# Designing a minibinder for a DUF4065 domain-containing protein

The target is a DUF4065 domain-containing protein from Candidatus Acetothermia bacterium.

Target sequence: MEDLDEEIVLYLLGRLKEAHPFTLSRLSLLLDLEQLKAHGHRVTSFKYVFMPFGFYIHGFPPFLESLANVKKVVVKDEEGRPIRGFFRITQQGNPELSPELRRDIDRVVEKAGQLGDQELNSLAIKRDEYQKLLDGSLPGWE

Starting minibinder: MDLEKMSKEELIEILKIFIKLFKIIMELMPEEEYAGDAEYQKEIEGIFNINLDEEEKEDLIILVKRFIKWFKREIKKIKEKQ

Co-folded model of the target and the binder:
């Protein structure tokens, strides 16, 4: 994972305060699609694995666990069994991002950052680009 | 198969079968990111927890076509590794 990937996710978490990897991966895809549309290339180096009903980022949990000023929180039921994990920013930083990229991330968070899991996933996989991502045929995606 | 002649209910039943098959395929293609982690359990549930009843028929047809195309590709990959 590249340094820019870390700065983007740290900025996302700064805006969200805490998020599940599911949320982070969907917002990351939406950002990359907007960057592709606007500039002809992605901004993250994440390796997305696209499937018919959803997707994931290869190696994403270890990447998130490696972030400075981020803590994994596990919510447990009354019997002590884990039921959900998410990542929380522990110290607000100042990620090194251009003003334009910050604005683009802010737009993604404003449009999609508060959506529930089903609605957010549906937004991502219903993008026109998603079929080409699934086929491996989206120009400029790599 | 003429998906446009099928009822919404028939398309939903096909997608339920595809989701079950998808789970089996995922188990046969081990990816460490899905194994043994409660947060990925929720992600998998989120993927399969699409509310099919609330989808439009046209969207259900798209999902069926996507799965068929994806499935053919995955079967081809398995054959090429043999």

Every structure and binding outcome here comes from prediction, and none has been measured.

## Helices 2 and 3 of the binder

What happens when the binder's third helix takes a swap of F to T at position 67?

The mutant ranks better and becomes the parent, the design that later swaps are made in and compared with. F67 lies against the target's P52 and F53, whereas T67 touches only P52. The binder's F22 moves from target M51 onto P52 and F53, so the smaller side chain may let its neighbors settle around this nonpolar patch.

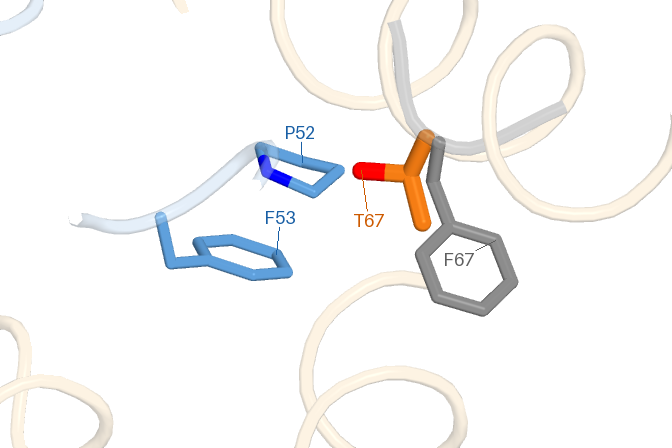
The swap of F to T at position 67 beside target P52 and F53, with the old side chain gray, the new one orange and target residues blue. Dashes in these pictures mark polar contacts in a single prediction; some don't hold up in repeat predictions, and the text doesn't count them.

And E to M at position 39, in helix 2?

The modelled interaction gets stronger, and M39 is carried forward. In the parent, glutamate only grazes the target, while methionine rests against its P21, K72, G85, F86 and F87. A flexible, uncharged chain probably suits this largely nonpolar surface better than a carboxylate does.

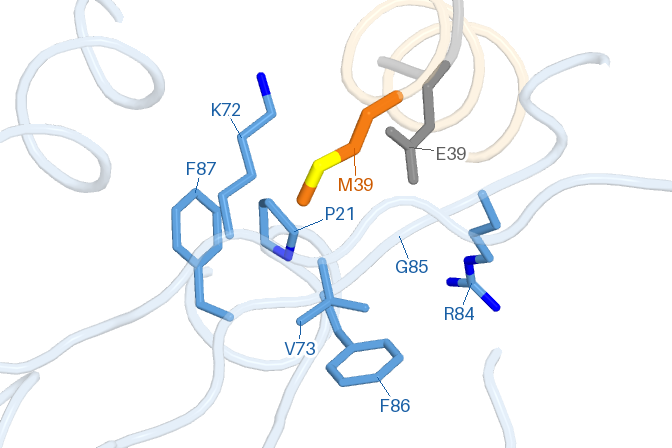
E to M at position 39, with target P21, K72 and R84 to F87.

How does R to Q at position 66, in helix 3, fare?

It ranks worse, so R66 stays. Arginine lies along the target's P52, Y130 and L134 and hydrogen-bonds to Q131 and the backbone of I125. The shorter glutamine touches Q131 and L134 but makes neither bond, which suggests that reach matters here.

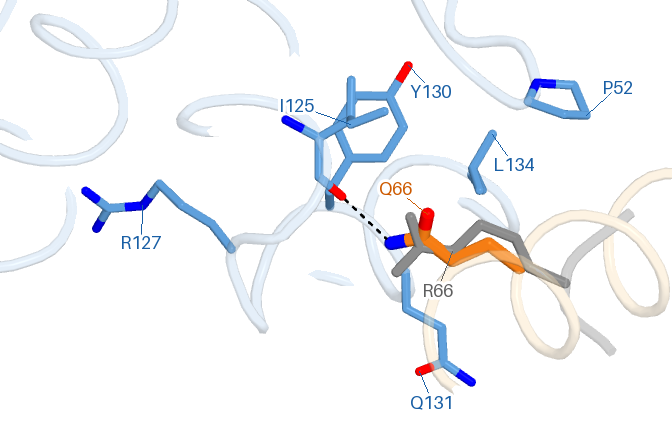
R to Q at position 66, with target P52, I125, Y130, Q131 and L134.

## The binder's loops

What comes of pairing E to Q at position 31 with Y to E at position 34?

This mutant ranks far worse and is dropped. In the parent, both residues lean on target Y56: E31 also hydrogen-bonds to it, while Y34 touches target P61 and bonds to the backbone of I57. The mutant cannot be placed on the target with confidence. Losing the aromatic ring is a plausible cause, but neither swap is tested alone.

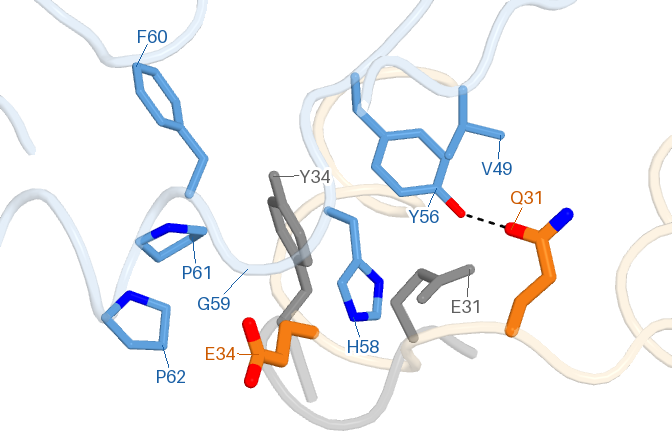
E to Q at position 31 and Y to E at position 34, near target Y56 and H58 to P62.

Does N to E at position 49, in the loop after helix 2, make a difference?

The ranking holds about level, and the parent keeps N49. Glutamate gives up a hydrogen bond to target Q118 but still touches it, adding contact with the target's F22 and D117. The bond from the binder's backbone to target N121 survives, perhaps explaining why either side chain serves.

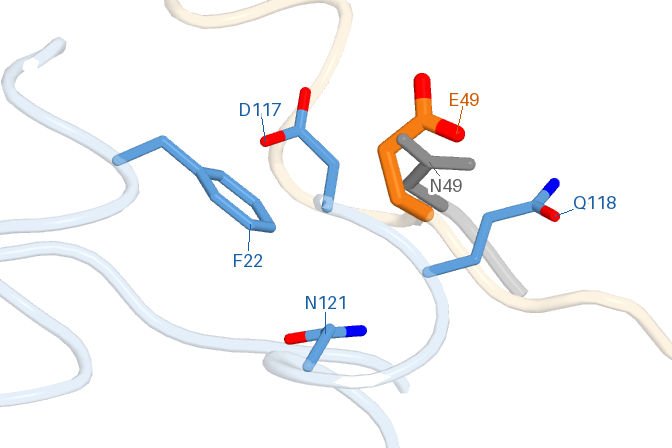
N to E at position 49, with target F22, D117, Q118 and N121.

## Along helices 2 and 3

What does M to N at position 39 do?

It weakens the modelled interaction and is set aside. Of methionine's target partners, asparagine retains only G85, and the binder's neighboring Y40 loses touch with target P21, E65 and F87. A short polar group seems unable to cover this surface.

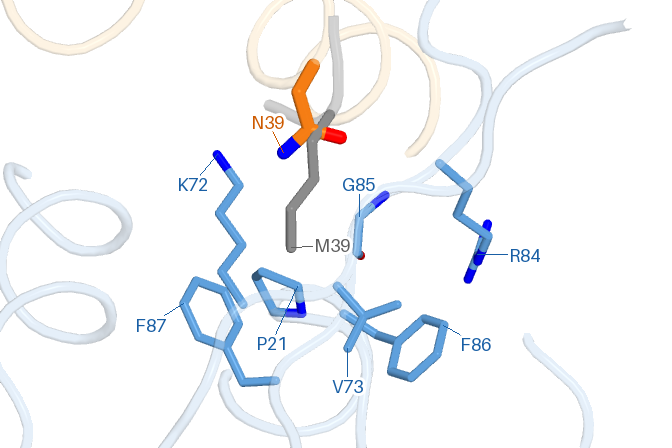
M to N at position 39, with target P21, K72 and R84 to F87.

What about M to I at position 39?

The two rank about the same, and methionine stays. Isoleucine finds a different footing, on the target's V74, P82, R84 and G85. Taken with glutamate and asparagine, this suggests that nonpolar bulk matters more than one exact set of partners.

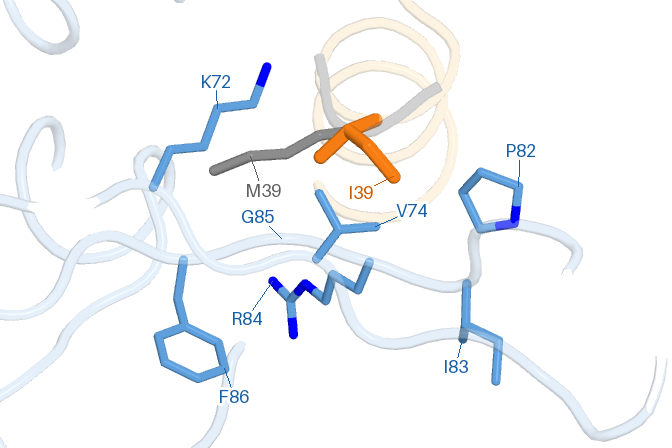
M to I at position 39, with target K72, V74 and P82 to F86.

Where does E to Y at position 43, further along helix 2, leave the design?

The modelled interaction is far weaker, and the swap is discarded. The parent's E43 sits against target P21, while the tyrosine mutant has no reliable bound position. The ring may crowd the site or the negative charge may be missed, but that modest contact does not explain so large a fall.

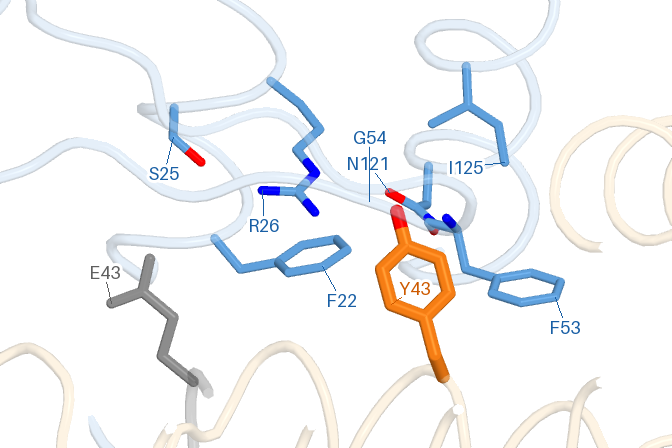
E to Y at position 43, laid onto the parent's pose, near target F22, R26, F53 and N121.

How does R to L at position 66 compare with the parent?

Leucine ranks worse, and arginine remains. Like glutamine, it touches only the target's Q131 and L134, losing the hydrogen bonds and the contact with P52 and Y130. With both a polar and a nonpolar replacement falling short, the site appears to want length and hydrogen-bond donors together.

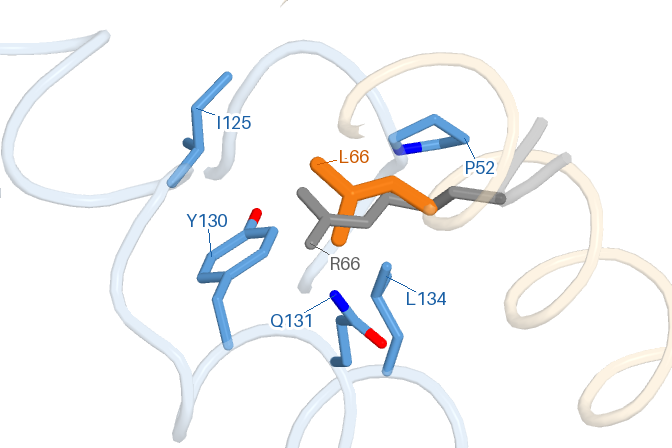
R to L at position 66, with target P52, I125, Y130, Q131 and L134.

What follows from T to L at position 67?

The modelled interaction gets weaker, so T67 is retained. Leucine adds target F53 to threonine's contact with P52, recreating the pattern of the original phenylalanine. Both larger residues trail threonine, which points to limited room here.

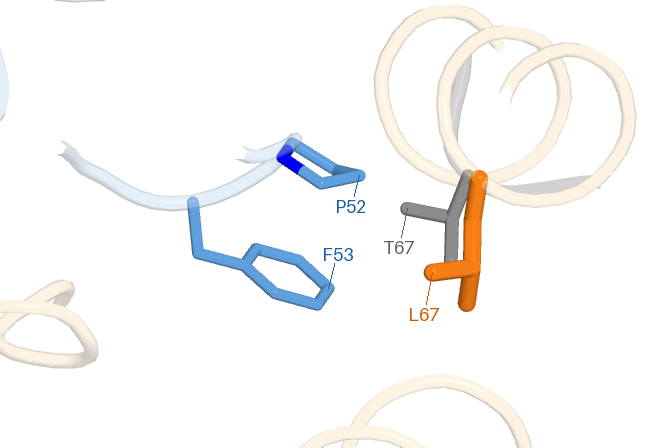
T to L at position 67, with target P52 and F53.

## Helix 1, helix 2 and the loop between them

What is the effect of E to M at position 33, in the loop?

This mutant ranks worse and is not kept. Glutamate hydrogen-bonds to the backbone of target G59 and lies against P61 and P62. Methionine cannot match that bond and turns to target Y56, while the binder's E31 and Y34 lose their hold on that ring. E33 probably helps keep the whole loop in register.

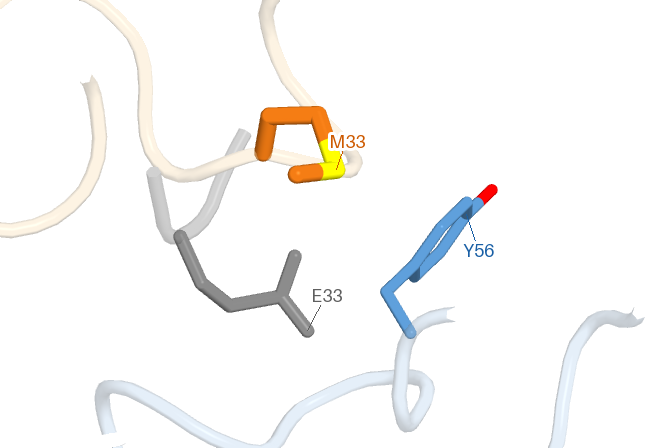
E to M at position 33 beside target Y56, with the parent laid onto the mutant's pose.

Does M to Y at position 26, in helix 1, matter?

The ranking hardly moves, and M26 stays. Methionine only brushes the target's M51 and Y56, and tyrosine makes no lasting contact, so the position seems peripheral. The binder's E33 also loses its bond to target G59 without evident cost, a caution against blaming that bond alone for the previous result.

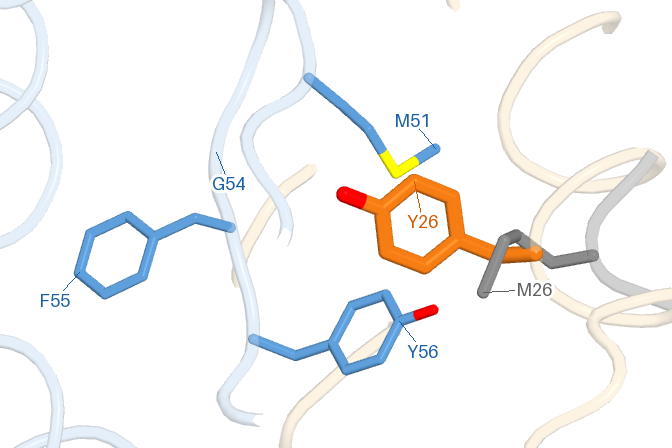
M to Y at position 26, with target M51 and G54 to Y56.

How does the binder respond to E to K at position 43?

It ranks far worse, and the parent keeps E43. Where glutamate rests on target P21, lysine leaves the binder without a trustworthy placement, as tyrosine does. Both swaps remove a negative charge and add size, and either could be responsible.

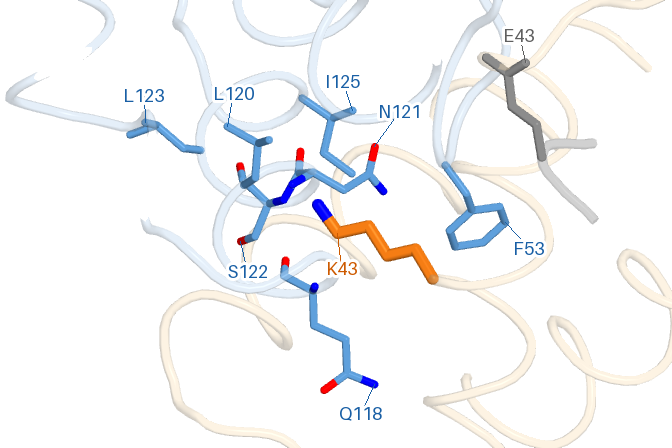
E to K at position 43, laid onto the parent's pose, near target F53, Q118, N121 and I125.

What happens with E to P at position 31, in the loop, together with A to P at position 38, in helix 2?

The modelled interaction gets far stronger, and this mutant becomes the parent. P31 still lies on target Y56, though without glutamate's hydrogen bond, and P38 touches target P82 just as alanine does. Elsewhere, the binder's I47 gains a backbone bond to target R26, and its T67 reaches target F53. Proline restricts the backbone, so the pair may hold the loop and the start of helix 2 in a favorable shape. Neither swap can be credited separately.

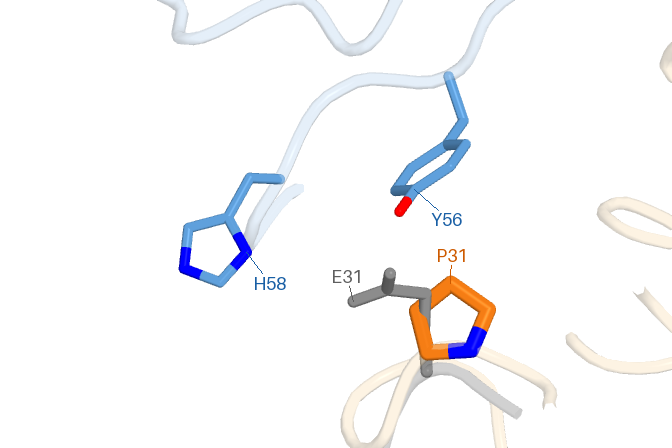
E to P at position 31, one of the paired swaps, with target Y56 and H58.

## The loop after helix 2, and helix 3

What changes with I to V at position 47?

The mutant ranks about level with the parent, which keeps I47. Valine preserves the backbone hydrogen bond to target R26 but no longer reaches target F55. That contact appears dispensable when the residue stays nonpolar and branched.

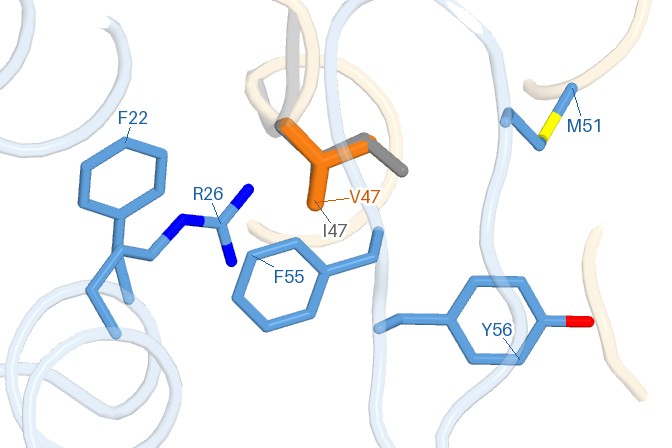
I to V at position 47, with target F22, R26, M51, F55 and Y56.

And I to N at position 47?

Asparagine ranks worse and is left behind. In place of isoleucine's contacts, it touches target G54 and forms side-chain hydrogen bonds to R26 and the backbone of F55. Meanwhile the binder's F48 leaves target M51, and its N49 loses target F22 and the bond to N121. The new polar contacts seem to come at the expense of the loop's fit.

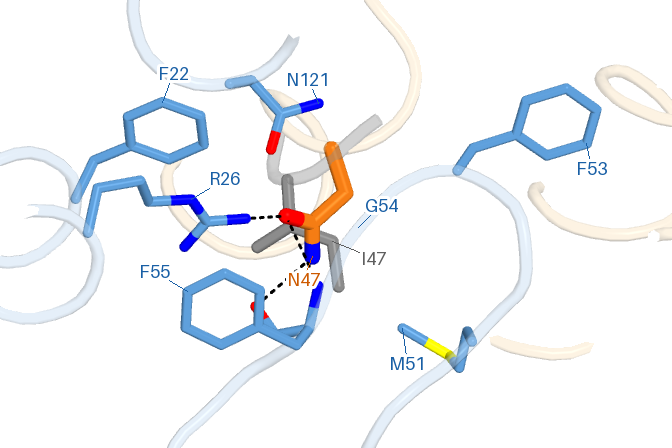
I to N at position 47, with target F22, R26, M51, F53 to F55 and N121.

What results from K to V at position 69 combined with W to S at position 70, both in helix 3?

The modelled interaction becomes far weaker, and the parent stands. K69 forms a salt bridge with target D135, and W70 covers target M51 and P52. V69 makes no stable contact, and S70 merely skims D135. A charge pair and a large nonpolar surface disappear together, so their shares of the loss are unknown.

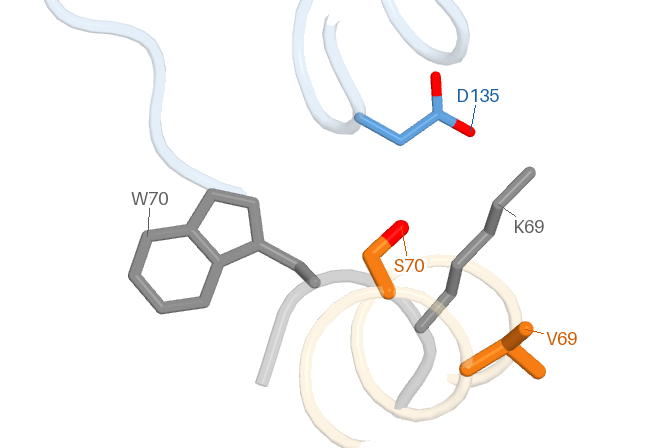
K to V at position 69 and W to S at position 70 near target D135, with the parent laid onto the mutant's pose.

## The whole interface

The best design carries F to T at position 67, E to M at position 39, E to P at position 31 and A to P at position 38. It ranks far better than the start, and its interface is predicted with confidence.

Final sequence: MDLEKMSKEELIEILKIFIKLFKIIMELMPPEEYAGDPMYQKEIEGIFNINLDEEEKEDLIILVKRTIKWFKREIKKIKEKQ

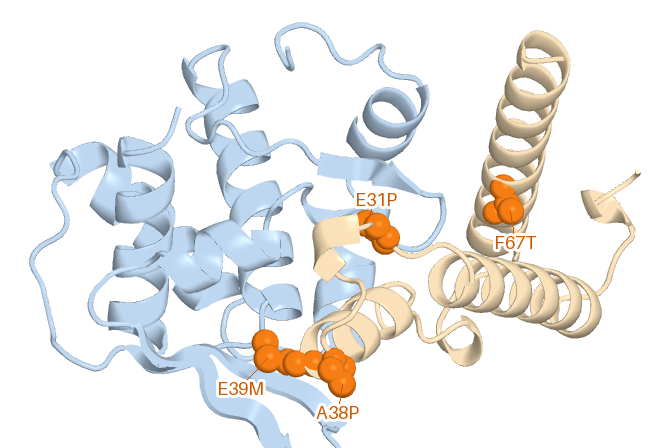
The final complex, with the target pale blue, the binder pale orange and the side chains that differ from the start as orange spheres.

What does this target want from a binder?

The predictions favor nonpolar cover for the target's M51, P52 and F53, supplied by binder residues including F22, F48, L63 and W70, with a small threonine at position 67 rather than leucine or phenylalanine. Binder position 39 does best with methionine or isoleucine, and position 47 with isoleucine or valine. Asparagine is worth avoiding at both.

Among the binder's charged residues, the predictions favor E33 beside target G59, R66 reaching target I125 and Q131, and especially E43, which in the final model bonds to the backbone of target F22 and forms a salt bridge with R84. Tyrosine and lysine there are both predicted to be very costly.

The binder's P31 and P38 are favored as a pair. Y34, K69 and W70 are best kept, although each is tested only in a double swap, while positions 26 and 49 tolerate the alternatives tried.